# Redesigning a nanobody against a Methylophilus DUF1993 protein

The starting design was a nanobody (VHH) that sat against a DUF1993 domain-containing protein from Methylophilus, using mainly its CDR2 and CDR3 loops. All structures and binding effects described here were predicted by computation, and none is an experimental result.

Target sequence: MHLYDVSIAPLIRNLENLRHILQQGEEYAEQKKVAPEVLLNSRLFVDMYPLIKQVQLVSDMSKGAGARLASLEIPQYADDETSFEMLYARIDKTVEFLMQIQPAQLEGAASKEVVLTIRKVDLTFSGLDYLEKWAMPNVYFHTTTAYNILRHLGVPLGKTDYLGQKR

Starting nanobody: QVQLVESGGGLVQAGGSLRLSCAASGSALSGFAIGWYRQAPGKQRDFLAVIVSETIINYADSVKGRFTISRDNAKNTAYLQMNSLKVEDTAVYYCAALDLDQPDKDYWGQGTQVTVSS

Predicted complex (target, then binder):
Amino acid sequence: MHLYDVSIAPLIRNLENLRHILQQGEEYAEQKKVAPEVLLNSRLFVDMYPLIKQVQLVSDMSKGAGARLASLEIPQYADDETSFEMLYARIDKTVEFLMQIQPAQLEGAASKEVVLTIRKVDLTFSGLDYLEKWAMPNVYFHTTTAYNILRHLGVPLGKTDYLGQKR
Amino acid sequence: QVQLVESGGGLVQAGGSLRLSCAASGSALSGFAIGWYRQAPGKQRDFLAVIVSETIINYADSVKGRFTISRDNAKNTAYLQMNSLKVEDTAVYYCAALDLDQPDKDYWGQGTQVTVSS
Repeated sequence: MHLYDVSIAPLIRNLENLRHILQQGEEYAEQKKVAPEVLLNSRLFVDMYPLIKQVQLVSDMSKGAGARLASLEIPQYADDETSFEMLYARIDKTVEFLMQIQPAQLEGAASKEVVLTIRKVDLTFSGLDYLEKWAMPNVYFHTTTAYNILRHLGVPLGKTDYLGQKR
Repeated sequence: QVQLVESGGGLVQAGGSLRLSCAASGSALSGFAIGWYRQAPGKQRDFLAVIVSETIINYADSVKGRFTISRDNAKNTAYLQMNSLKVEDTAVYYCAALDLDQPDKDYWGQGTQVTVSS
């Protein structure tokens, strides 16, 4: 098992599945004659992040995971999306960055030190612990939350949309 | 919404120990990452320790080996065990509840004074 196959590859697949989920949401909004902004600004509860922010977080955590494991500078994206089209572009840009990472760039990554600074808190991991305990759980958490916001609003999503379907 | 109250501060001789408590009400601490910080007069607030889960715990280098963060979810309380205290550890100590998946909402206690005398 190569580290690439349990990190970069599933990150790309998850982003593509999220893109598909969002397309279903946009189609639903059009079909029901609902302003897309209503879906984009919806949240499961008043103190939870809205759909736009959930997608931005999936993008940030995915590119951050890829960059940290590959010892690359993390690309910086502005959090300025206001439409489904802009979210697709953010996802596509994130996928493009991850697709540039080669398996050889992950040599030694499982055992190297990864440090995250979040809200002035330093979290220190091995690369494998970072991937297993932090990066992938968080990516899936926010992807699932995005799915559930849309599902809660009535978008006809099922588990296979989340896991991925052949198109 | 969570309210935090620190306790256990006070005057202690250098080399001594104190255990700070951070009691929470209003919501369960188990849903938050818990951090301890301190601020000496005229200085910026310093990070000391964080517990995200039983397997994700980190310390600032200045306190590693001397301080231990923990929590007891049944008592809705977090702790900072401070051993081998130095005069430089004199500060107001704060606990914080950090919600890692919600809009920037950090909850802070009022602080408790720790004074280490030589």

Numbering runs sequentially along each chain, not by an antibody scheme.

The binder's framework Phe47 and CDR2 Val50 rested on a target strand at Val121. Further along CDR2, Asn58 hydrogen-bonded to the backbone of target Asp122 and touched Leu123, Ile56 lay against target Phe125 and Lys133, and Thr55 also met that lysine.

In CDR3, Leu100 and Asp101 contacted the target's helical residues Trp134 and Phe141, respectively, while Gln102 and Pro103 met its loop residues Asp47 and Tyr49. Target Arg119, in another loop, formed a salt bridge with binder Asp106 and hydrogen bonds with the backbones of binder Asp99 and Gln102.

## Trial 1

The binder replacements Asn58→Met, Leu98→Gln, Asp99→Met and Pro103→Ser together scored about level with the start. Methionine 58 lay along target Leu123 and Thr124 but gave up the hydrogen bond to Asp122. Target Arg119 lost its bonds to binder positions 99 and 102, while gaining one to the Ser103 backbone and contact with Gln98. Gains and losses may have cancelled, and the starting design was retained.

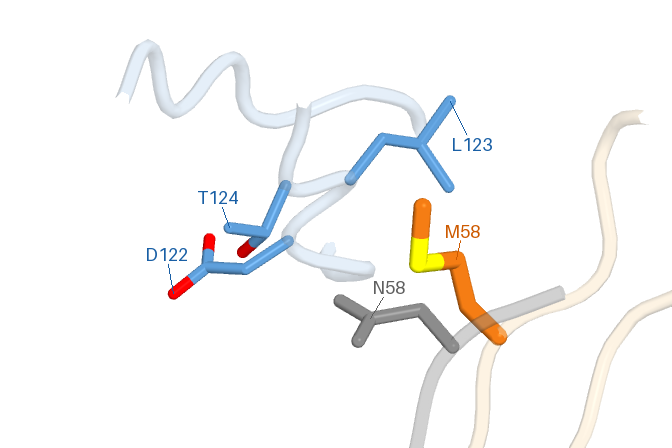
Asn58→Met near target Asp122, Leu123 and Thr124, with the old side chain gray, the new one orange and target residues blue. Throughout, dashed lines are the polar contacts of just the one model drawn; the description keeps to bonds found in a majority of the models.

## Trial 2

With Leu98→Ser and Asp104→Asn, the design scored below the start. Leucine had grazed target Arg119 and Val121, whereas the small, polar serine held no lasting contact. Asparagine stayed at the fringe of target Arg119 but lacked aspartate's complementary charge. Either loss could have mattered.

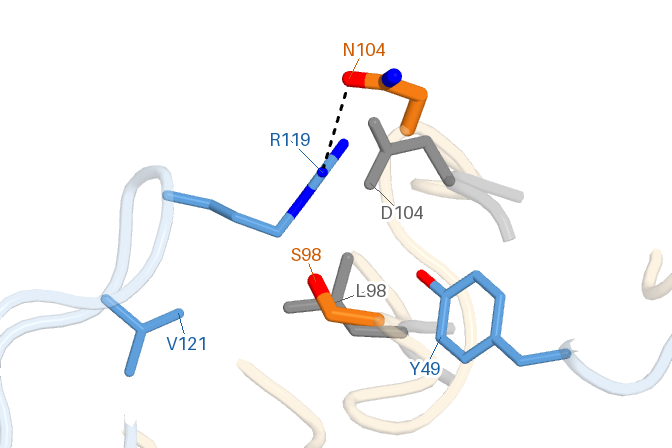
Leu98→Ser and Asp104→Asn with target Tyr49, Arg119 and Val121.

## Trial 3

Leu98→Val and Asp104→Glu left the score essentially unchanged and were not kept. Valine leaned on target Arg119, and the longer glutamate reached target Tyr49 with a hydrogen bond. CDR2 also gained strand contacts, but the backbones of binder Asp99 and Gln102 released target Arg119, possibly offsetting those gains.

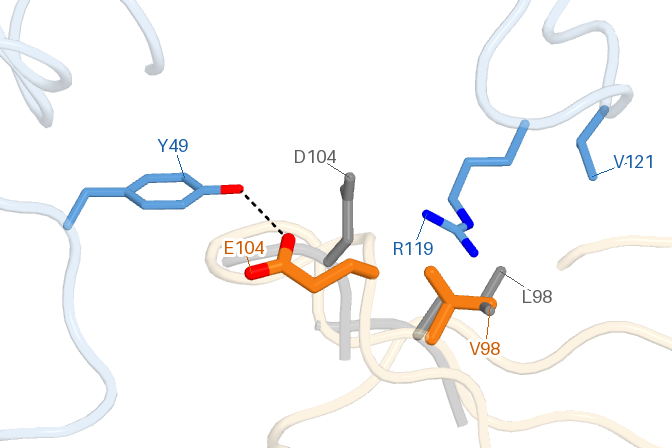
Leu98→Val and Asp104→Glu with target Tyr49, Arg119 and Val121.

## Trial 4

Combining Ile56→Thr, Leu98→Arg, Asp99→Tyr and Pro103→Thr gave a design that scored far below the start. It could not be placed reliably on the target. Threonine would offer target Phe125 less hydrophobic surface than Ile56 did, and the new arginine might repel target Arg119, but neither effect was isolated.

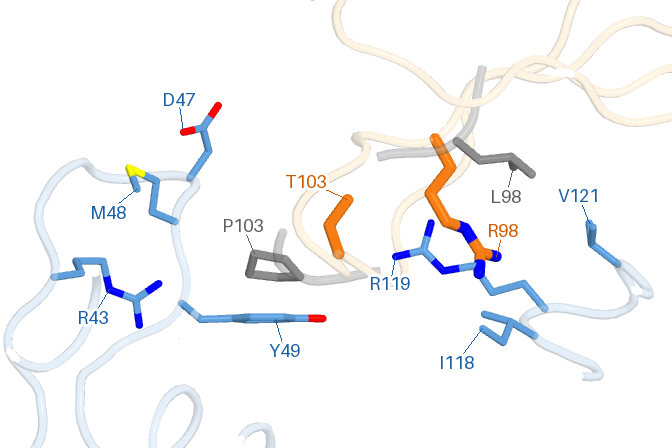
Pro103→Thr and Leu98→Arg laid onto the earlier design's pose, near target Asp47, Tyr49, Arg119 and Val121.

## Trial 5

A variant carrying Asp101→Ser and Pro103→Phe scored on a par with the start, which remained the best design so far. Position 101 lost its contact with target Phe141, and position 103 traded target Tyr49 for Val46 and Asp47. Binder Gln102 also lost its backbone bond to target Arg119. The aromatic ring's new contacts may have compensated.

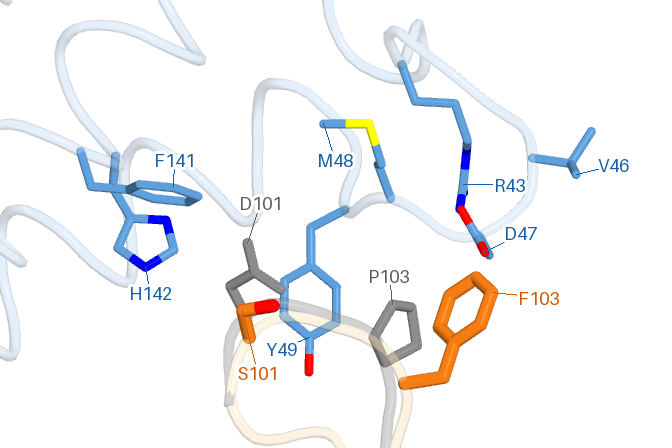
Asp101→Ser and Pro103→Phe near target Val46, Asp47, Tyr49 and Phe141.

## Trial 6

Ile56→His and Asp99→Asn scored far below the start, with no dependable binding geometry. Isoleucine had fitted against target Phe125 and Lys133, where a polar ring may suit less well. Trial 4 had also changed both these binder positions, so their effects could not be separated.

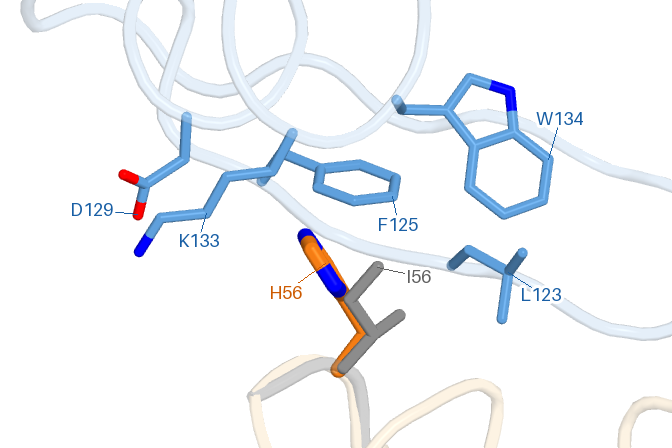
Ile56→His near target Leu123, Phe125, Lys133 and Trp134.

## Trial 7

With Leu98→Ile and Asp99→Ser, the nanobody scored above the start and became the best design so far. Where leucine had made only glancing contact, isoleucine settled against target Lys120 and Val121, perhaps because it branches closer to the backbone. Serine preserved the main-chain bond to target Arg119, although binder Gln102 lost its own. In the framework, Tyr37 gained a hydrogen bond to the backbone of target Lys120, and Phe47 met target Asp122.

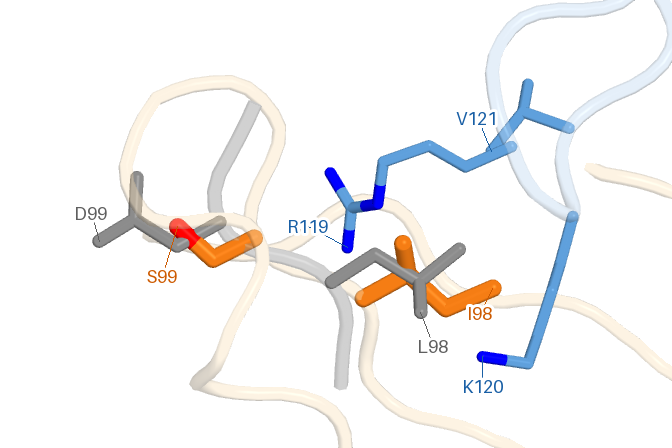
Leu98→Ile and Asp99→Ser with target Arg119, Lys120 and Val121.

## Trial 8

The pair Ile98→Ala and Leu100→Tyr scored below the best design so far. Alanine touched target Arg119 instead of Lys120 and Val121, and binder Tyr37 lost its hydrogen bond. The new tyrosine kept contact with target Trp134 and spread onto Ile118 and Arg119, so a wider footprint did not guarantee better predicted binding.

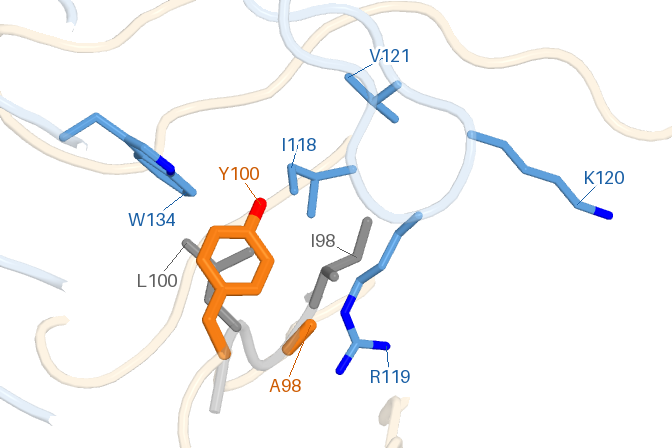
Ile98→Ala and Leu100→Tyr near target Ile118, Arg119, Val121 and Trp134.

## Trial 9

Thr55→Ile with Ile98→Ala roughly tied the best design so far and was not adopted. Alanine again gave up target Lys120 and Val121, while Ile55 pressed more closely on target Lys133 than threonine had. Either that contact compensated, or alanine cost little and Tyr100 had been the greater liability in trial 8.

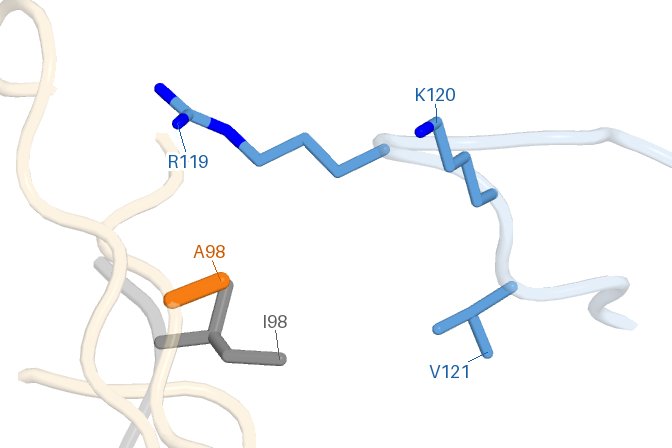
Ile98→Ala with target Arg119, Lys120 and Val121.

## Trial 10

Two CDR2 replacements, Thr55→Asp and Asn58→Ser, scored above the best design so far and were carried forward. Aspartate lay against target Lys133 and hydrogen-bonded to it through its own backbone, and its negative charge may also have suited the lysine. The shorter serine kept contact with target Leu123 but bonded to the backbone of Thr124 in place of Asp122. Either replacement could have supplied the gain.

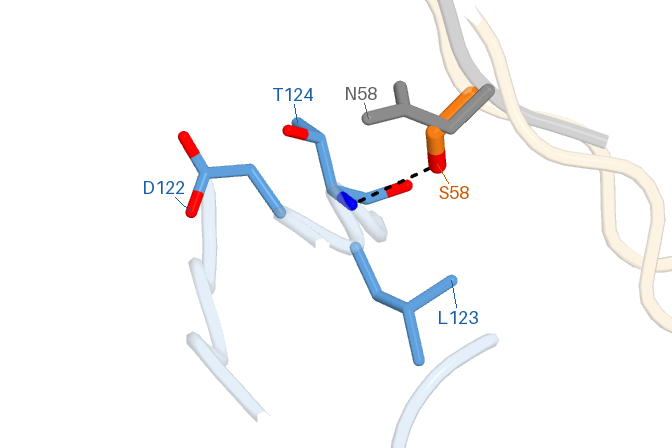
Asn58→Ser with target Asp122, Leu123 and Thr124.

## Trial 11

In CDR1, Gly31→Arg and Phe32→Tyr made no appreciable difference to the score and were set aside. Neither position engaged the target consistently, before or after. A salt bridge from binder Lys105 to target Asp47 disappeared without evident cost.

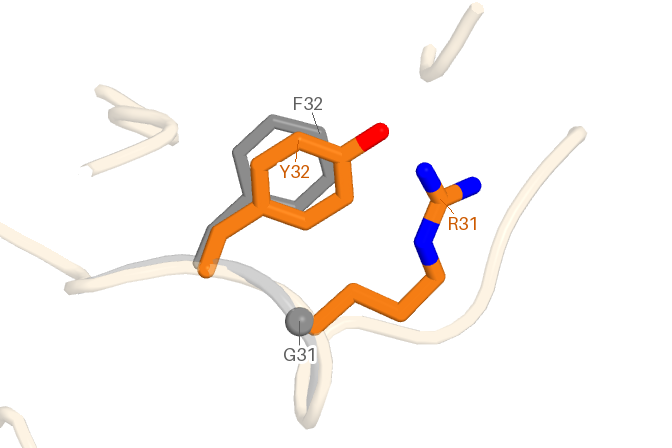
Gly31→Arg and Phe32→Tyr, with no target residue near enough to draw.

## Trial 12

The set Val52→Asp, Ile56→Tyr, Ser58→Lys and Leu100→Phe scored far below the best design so far. No trustworthy placement emerged, leaving any explanation tentative. Two new charges would have sat near hydrophobic target Leu123, and larger rings might have crowded target Phe125 and Trp134.

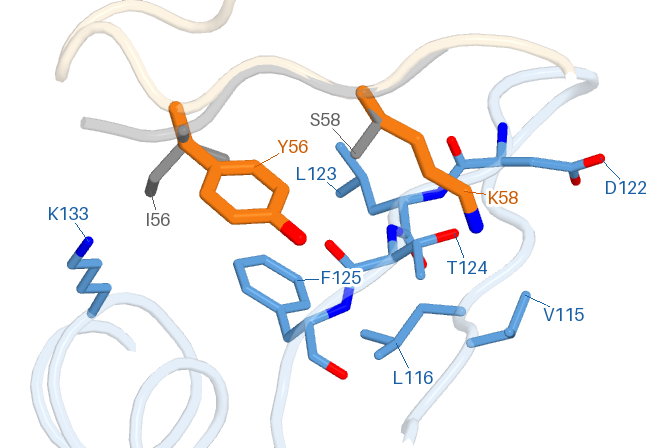
Ile56→Tyr and Ser58→Lys laid onto the earlier design's pose, near target Leu123, Thr124, Phe125 and Lys133.

## Trial 13

Together, Gly31→Arg, Gln102→Pro, Asp104→Pro and Lys105→Pro scored above the best design so far, and all four were kept. Pro102 stayed against target Asp47, although glutamine's hydrogen bond and lysine's salt bridge to that residue were gone. Pro104 added contact with target Arg119, while Arg31 and Pro105 had no stable partner. Proline restricts backbone motion, so the run from 102 to 105 may have held CDR3 in a suitable shape.

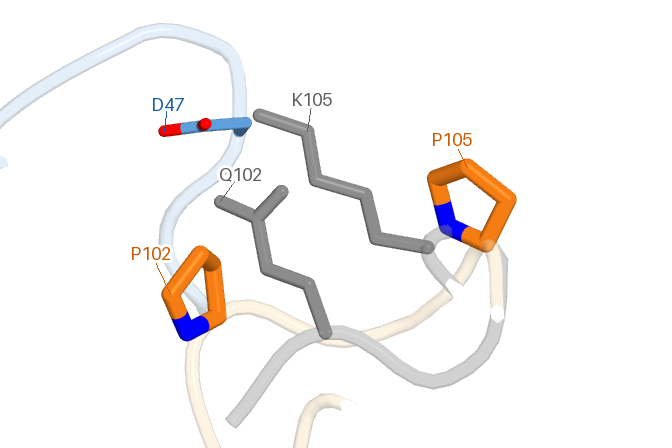
Gln102→Pro and Lys105→Pro near target Asp47, with the old binder laid onto the new pose.

## Trial 14

With Ser58→Asn and Pro102→Val, the score fell below that of the best design so far. Asparagine moved the hydrogen bond from target Thr124 back to Asp122. Valine touched target Met48 as well as Asp47, but lacked proline's constraining ring. The shifted bond, a looser loop or both could explain the drop.

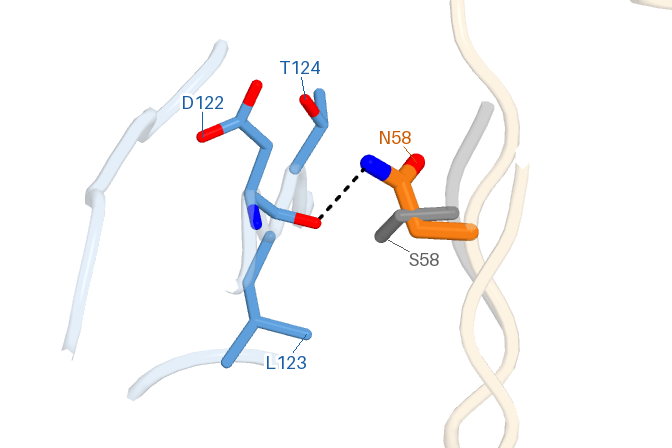
Ser58→Asn with target Asp122, Leu123 and Thr124.

## Trial 15

Ser58→Thr and Pro103→Phe scored below the best design so far. Threonine reproduced serine's contacts with target Leu123 and Thr124. Phenylalanine took target Asp47 while binder Pro102 shifted to target Tyr49, swapping their partners. Phe103 had been tolerated in trial 5, so the proline-rich loop may have been less accommodating, though a cost from threonine's extra methyl group remained possible.

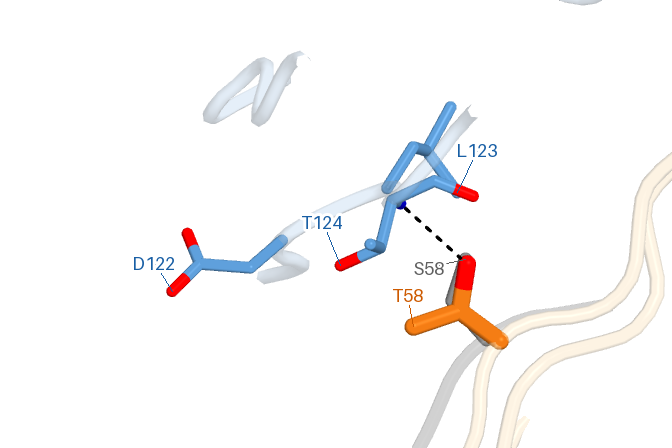
Ser58→Thr with target Asp122, Leu123 and Thr124.

## Trial 16

A design bearing Ser58→Lys and Leu100→Trp scored far below the best design so far. The long, charged lysine only skimmed the target strand and lost the bond to Thr124. Tryptophan kept target Trp134, reached Ile118 and Arg119, and bonded through its backbone to Tyr49. Those additions may have failed to repay the lost strand contact, or the bulk itself may have been unfavorable.

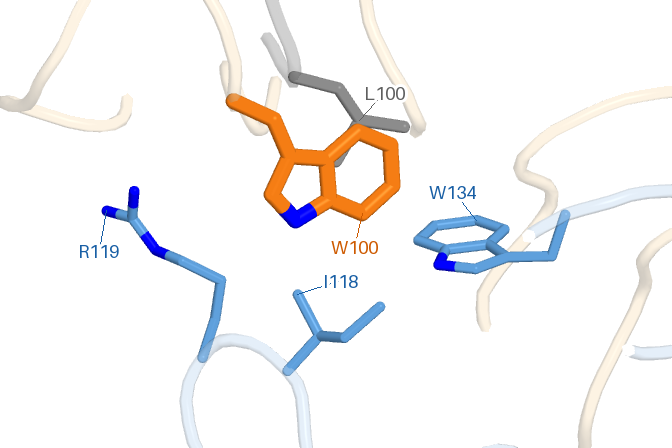
Leu100→Trp with target Ile118, Arg119 and Trp134.

## Trial 17

Asp101→Val and Pro103→His scored below the best design so far. Position 101 left target Phe141 for Tyr49, histidine moved to target Asp47, and binder Pro102 again shifted to target Tyr49. The resemblance to trial 15 suggested that Pro103 helped keep this loop aligned.

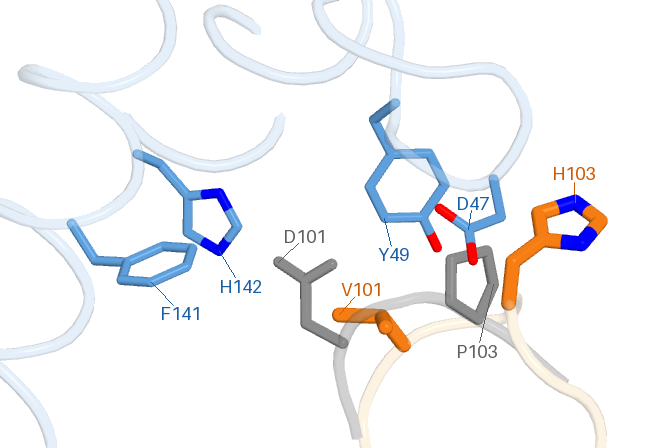
Asp101→Val and Pro103→His with target Asp47, Tyr49, Phe141 and His142.

## The final design

The design from trial 13 was the best overall and scored far above the start, with moderate confidence in its predicted interface. It carried Gly31→Arg, Thr55→Asp, Asn58→Ser, Leu98→Ile, Asp99→Ser, Gln102→Pro, Asp104→Pro and Lys105→Pro.

Final sequence: QVQLVESGGGLVQAGGSLRLSCAASGSALSRFAIGWYRQAPGKQRDFLAVIVSEDIISYADSVKGRFTISRDNAKNTAYLQMNSLKVEDTAVYYCAAISLDPPPPDYWGQGTQVTVSS

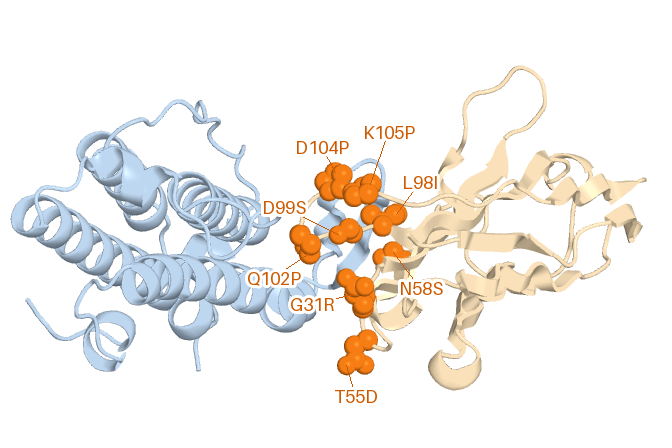
The whole final complex, with the target pale blue, the binder pale orange and side chains that differ from the start as orange spheres.

## What this target wants from a binder

Along the target strand from Val121 to Phe125, the predictions favored aliphatic side chains at binder Val50, Ile56 and Ile98, supported by framework Phe47. They also favored a small hydrogen-bonding serine at binder position 58, facing the backbone of target Thr124, together with Asp55 beside target Lys133.

In CDR3, the favored arrangement put Leu100 on target Trp134 and Asp101 on target Phe141, with prolines 102 to 104 meeting target Asp47, Tyr49 and Arg119. That arginine was also held by the binder's Ser99 backbone and acidic Asp106.

The predictions argued against polar or aromatic replacements for binder Ile56, lysine at 58, aromatic rings at 100 and interrupting the completed proline run, although each was tested only alongside other replacements. Overall, they favored modestly sized side chains and a proline-rich CDR3 over bulky residues that simply touched more of the target.